Q: What is the starting design, and how does it sit on its target?

A: It is a nanobody, numbered sequentially along its chain, against a Bacteroidota peptidase, possibly just one domain of it. The structures and the changes in binding all come from computation, not measurement.

Q: These are the sequences.

Target: MGTSLWKVTALRDNSKLKKGMSAEIFQANSVNKPSQRVICENLNSKYGTSISEGSCGLTNFDIIKLS

Starting nanobody: EVQLQASGGGLVQAGGSLRLSCAASGRTSSIAVTAWFRQAPGKEREFVTAILLEHNLTSYTDSVKGRFTISRDNAKNTVYLEMNSLKPEDTAVYYCATRLNPNGNVIYADKGYDYWGQGTQVTVSS

Co-folded model of the target and the binder:
Amino acid sequence: MGTSLWKVTALRDNSKLKKGMSAEIFQANSVNKPSQRVICENLNSKYGTSISEGSCGLTNFDIIKLS
Amino acid sequence: EVQLQASGGGLVQAGGSLRLSCAASGRTSSIAVTAWFRQAPGKEREFVTAILLEHNLTSYTDSVKGRFTISRDNAKNTVYLEMNSLKPEDTAVYYCATRLNPNGNVIYADKGYDYWGQGTQVTVSS
């Protein structure tokens, strides 16, 4: 039931995902790290891209909890 | 329930600076996120920056990092956007928007924001 705040940063290129892409992700009602679906949604929204969910596997990211 | 007044736009030469203000009134204690979006002629409205008020966390689109700074003054219920090193591609109508509900995972999408100010025009000449 808590909220959590995360920063994710792409560590490498993967198809339309580009190294260095990042997002601040606010998760209402979760204290767990964001899923690859959530990461994909946030990056596509921030960058106006069409990255597939399959390109956003968690191992492609540095994932830091900010609060 | 929340009213937003955006101001501070104008005409400035490339390399110049402007400070935009977004003054909030009404139920301002409920505001969770304040963001700036911009819309150039013929383009979709795009995310520029946001501040998450509880955490003072800021987020910026990559093209403005290092040049723009979002900040707030809680005593005045006002969020500011300091724009430095302005470029012609920054020319747009700038809108501030607020989000009361912390639910939702995406701060970059305009449809997640509950209240919107009228825009303020920023024009950067070369």

Which residues meet?

A: In CDR2, L52, H55 and L57 gather around the target's strand residue L5, and S59 hydrogen-bonds to its E24. In CDR3, P102 rests on target F26, V106 meets N42, and Y108 lies against A23 and the helical N42, S45 and K46 while hydrogen-bonding to E24. Framework D62 hydrogen-bonds to target Y47.

Q: What does P102L do?

A: Predicted affinity increases, and this mutant becomes the parent sequence. Leucine keeps proline's contact with target F26, although binder L52 loses its own. The longer, more flexible side chain may fit the aromatic ring better.

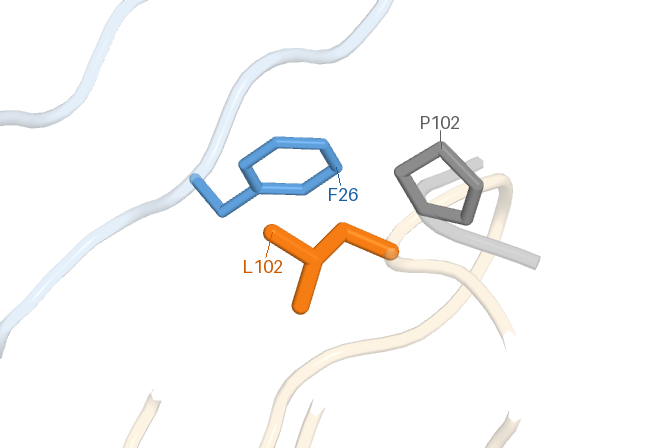
P102L beside target F26, with the old side chain gray, the new one orange and target residues blue. Each close-up shows one of several predicted models, with close polar atoms joined by dashes; the text counts only contacts that most of the models share.

Q: And L102V?

A: Predicted affinity decreases, so leucine stays. Valine still touches target F26, and binder I107 joins it, but CDR2 loses contacts with target L5 and E24. The shorter side chain may shift how the loops sit.

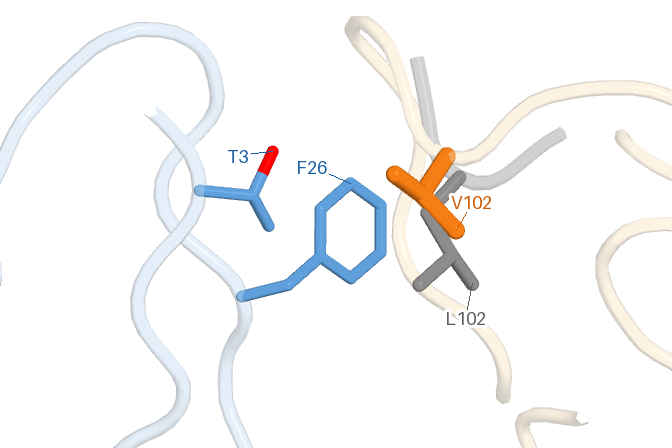
L102V with target T3 and F26.

Q: How does S59I/I107R fare?

A: Predicted affinity drops sharply, and no reliable binding pose emerges. Isoleucine cannot make S59's hydrogen bond to target E24, while arginine puts a long, charged chain where I107 only grazes that residue. Either change could be responsible, and neither is kept.

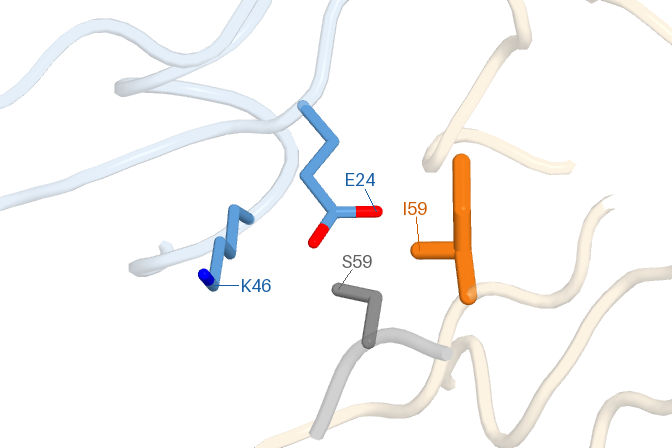
S59I with target E24 and K46.

Q: What about L102M?

A: It lowers predicted affinity and is set aside. Methionine meets target F26 just as leucine does, so the contacts do not explain the difference.

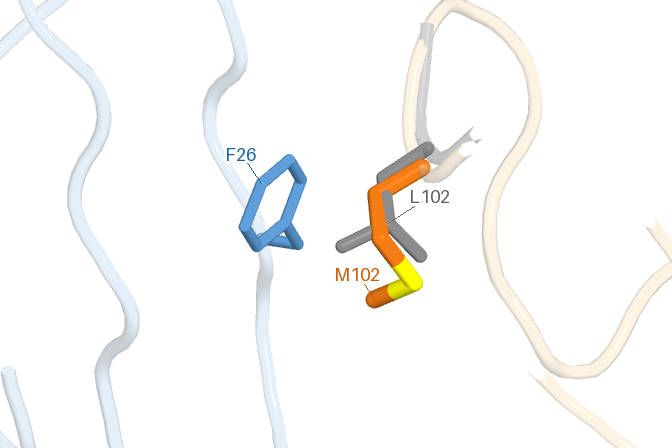
L102M with target F26.

Q: What happens with A109L?

A: There is a large decrease in predicted affinity, and the model cannot place the nanobody with confidence. In the parent sequence, CDR3's A109 just brushes target S45. There may be too little room for leucine beside the helix, so alanine remains.

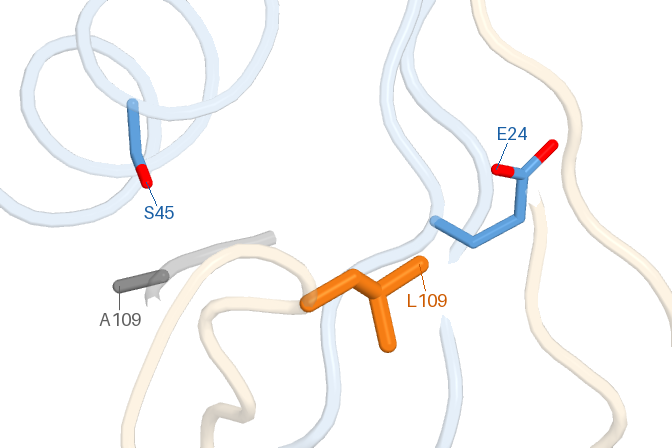
A109L laid onto the parent's pose, with target E24 and S45.

Q: And V33I/V106T?

A: Predicted affinity rises, giving a new parent sequence. I33 in CDR1 just reaches target F26, and T106 touches S45 as well as N42, bringing a hydroxyl that plausibly suits these polar helix residues. Binder D62 also gains a salt bridge to target K46, L102 reaches T3, and I107 settles against F26. Neither change can be credited alone.

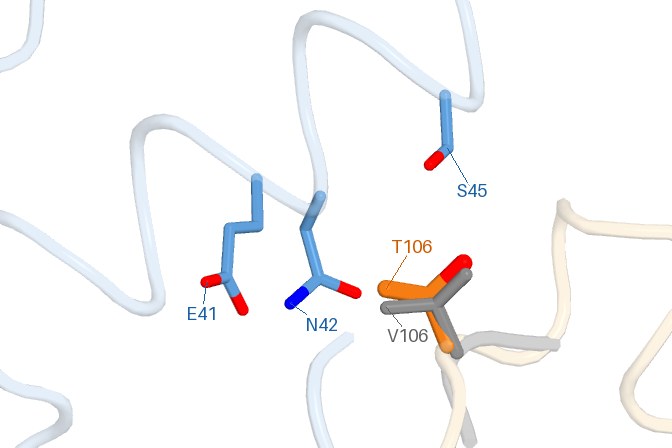
V106T with target E41, N42 and S45.

Q: What does Y108L do?

A: Predicted affinity falls steeply, leaving no dependable pose, so tyrosine stays. Its ring spans target A23 and the helix, and it hydrogen-bonds to both the side chain and backbone of E24. Leucine offers neither a broad, flat surface nor a hydroxyl.

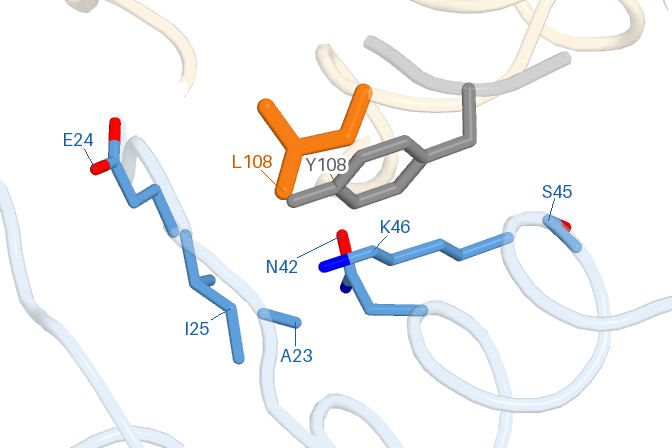
Y108L with target A23, E24, I25, N42, S45 and K46.

Q: How about R99W/Y108F?

A: Predicted affinity is essentially unchanged, and the parent sequence stands. F108 retains target A23, S45 and K46 but loses N42 and the hydrogen bonds to E24. In CDR3, W99 makes no consistent contact, whereas R99 skims target F26. Binder I33 and L52 gain hydrophobic contacts as others, including D62's salt bridge, disappear. The ring at 108 seems more important than its hydroxyl, though the changes could offset each other.

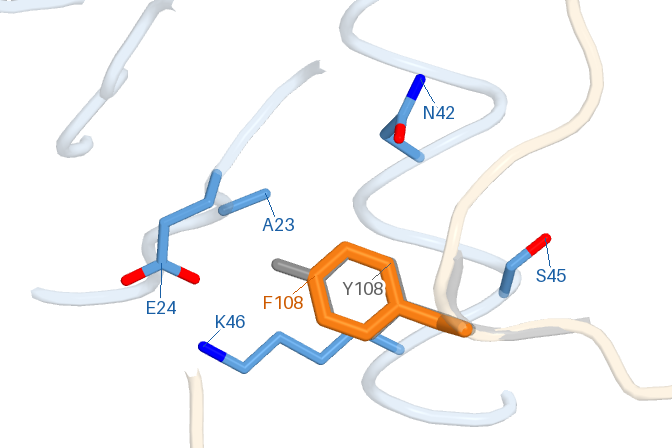
Y108F with target A23, E24, N42, S45 and K46.

Q: And L102E?

A: Predicted affinity goes down, so it is not adopted. Glutamate keeps target T3 and F26 and even adds a hydrogen bond to T3. The cost of shielding a charge from water beside F26 probably outweighs that bond and the contacts gained elsewhere.

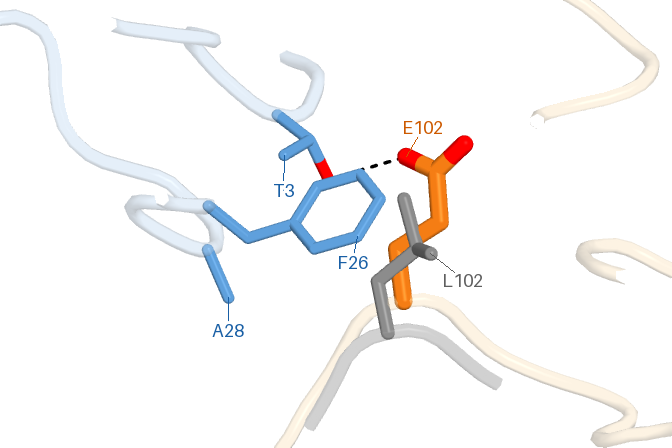
L102E with target T3, F26 and A28.

Q: What comes of Y108T?

A: A large loss of predicted affinity, with no trustworthy pose. Threonine has a hydroxyl, but is probably too short to bridge target E24 and the helix as tyrosine does. The parent sequence is kept.

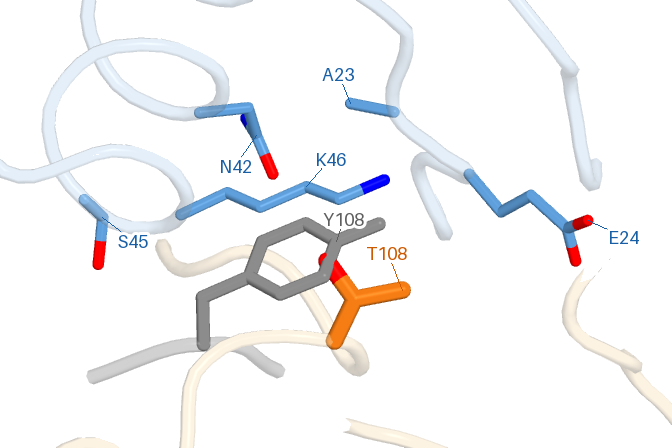
Y108T with target A23, E24, N42, S45 and K46.

Q: And Y108S?

A: Predicted affinity again decreases sharply, and the placement is uncertain. Serine would leave most of the ring's space between target A23 and K46 empty. Tyrosine stays, as a small polar residue appears to be no substitute.

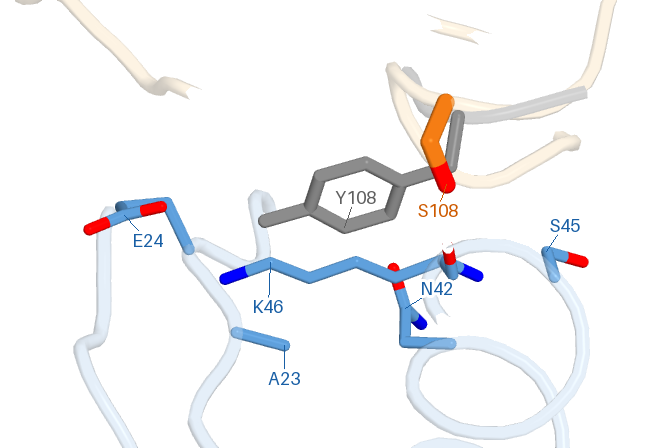
Y108S laid onto the parent's pose, with target A23, E24, N42, S45 and K46.

Q: What does H55F do?

A: It raises predicted affinity and is carried forward. Phenylalanine keeps histidine's contact with target L5 and extends to T3, while neighbouring binder L57 gains contact with L5. A nonpolar ring likely suits this hydrophobic spot better.

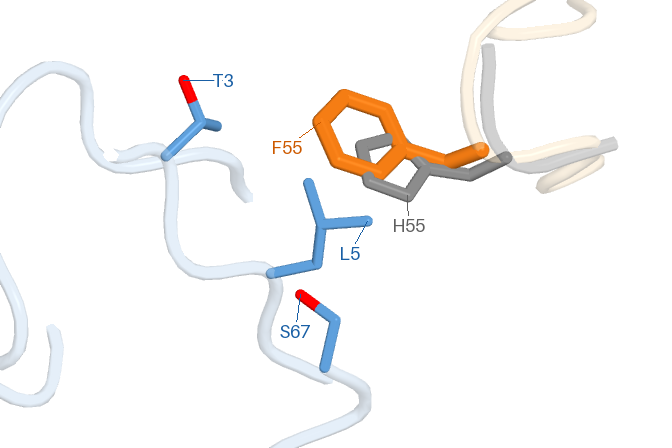
H55F with target T3, L5 and S67.

Q: How does T58R fare?

A: Predicted affinity holds about level, so threonine remains. Either residue at this CDR2 position only skirts target E24, and arginine forms no salt bridge with it.

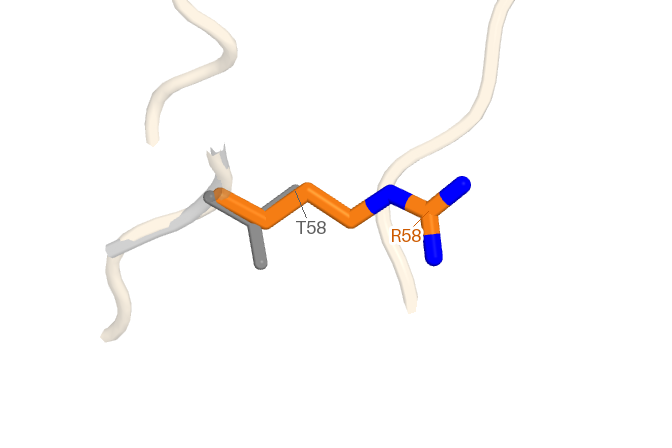
T58R, with no target residue near enough to be drawn.

Q: What about I33R/T106S?

A: Predicted affinity declines, and both changes are dropped. R33 loses isoleucine's light touch on target F26. S106 preserves the hydrogen bond T106 makes to target N42 in the current parent, but not its close fit against N42 and S45. Binder F55 and L102 also lose target T3. The missing methyl group, the new charge or both may be responsible.

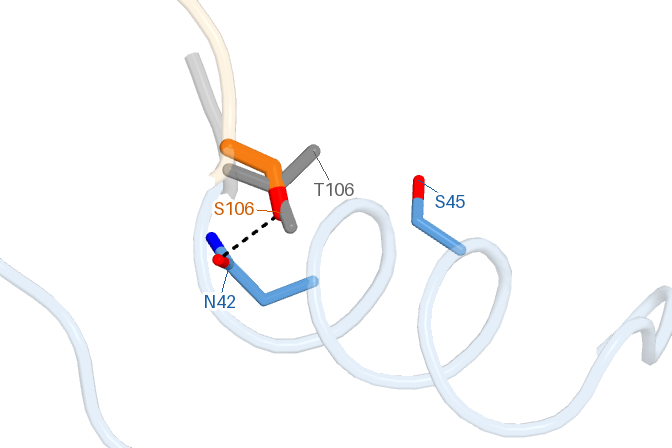
T106S with target N42 and S45.

Q: And L102I/T106E?

A: Predicted affinity decreases greatly, so the parent sequence stays. I102 keeps target F26 but loses T3. E106 trades the hydrogen bond to target N42 for one to S45 and brings its negative charge near E41. Repulsion is a plausible cause, though the isoleucine may contribute.

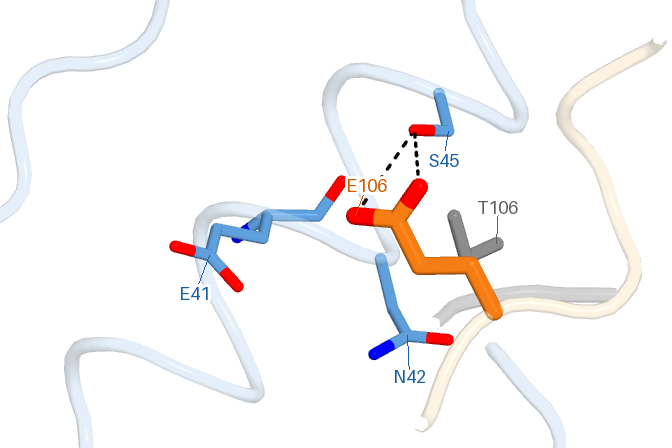
T106E with target E41, N42 and S45.

Q: What happens with R99M?

A: Predicted affinity increases, and the change is kept. Methionine lies against target F26, which arginine only skims, and binder I33 closes in on the same ring. An uncharged, flexible chain probably completes this hydrophobic cluster, although T106 fits less closely against the target helix.

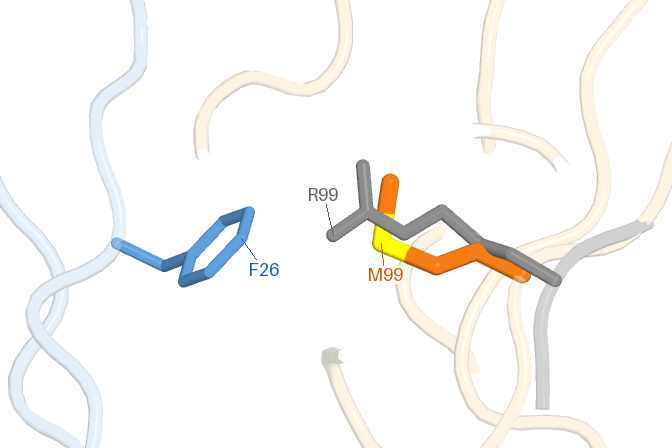
R99M with target F26.

Q: Which design comes out best overall?

A: The one carrying V33I/H55F/R99M/P102L/V106T. Its predicted affinity is far higher than the starting design's, and its interface is modelled with confidence.

Final nanobody: EVQLQASGGGLVQAGGSLRLSCAASGRTSSIAITAWFRQAPGKEREFVTAILLEFNLTSYTDSVKGRFTISRDNAKNTVYLEMNSLKPEDTAVYYCATMLNLNGNTIYADKGYDYWGQGTQVTVSS

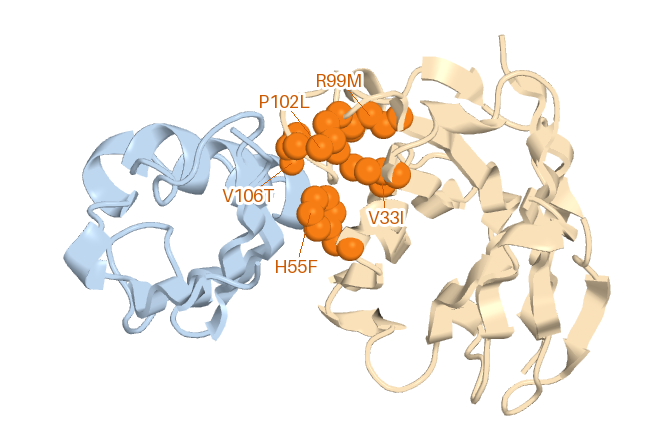
The whole final complex, with the target pale blue, the binder pale orange and side chains that differ from the start as orange spheres.

Q: What does this target want from a binder?

A: The predictions favor hydrophobic cover for its F26, supplied by binder I33, M99, L102 and I107, and for its L5, supplied by F55 and L57. Shape matters too: at 102, leucine outperforms proline, valine and methionine. Position 108 appears to need an aromatic ring between the target's strand and helix. Tyrosine serves, and phenylalanine is tolerated alongside R99W.

Around these contacts, the favored design has polar partners: binder S59 for target E24, T106 for N42, and D62 for K46 and Y47, although none is tested alone. The predictions argue against leucine or small polar residues at 108, added bulk at 109 and a charge at 102 beside target F26. Less certainly, because they come from paired changes, they also discourage removing the hydroxyl at 59 and placing an acid at 106 near target E41.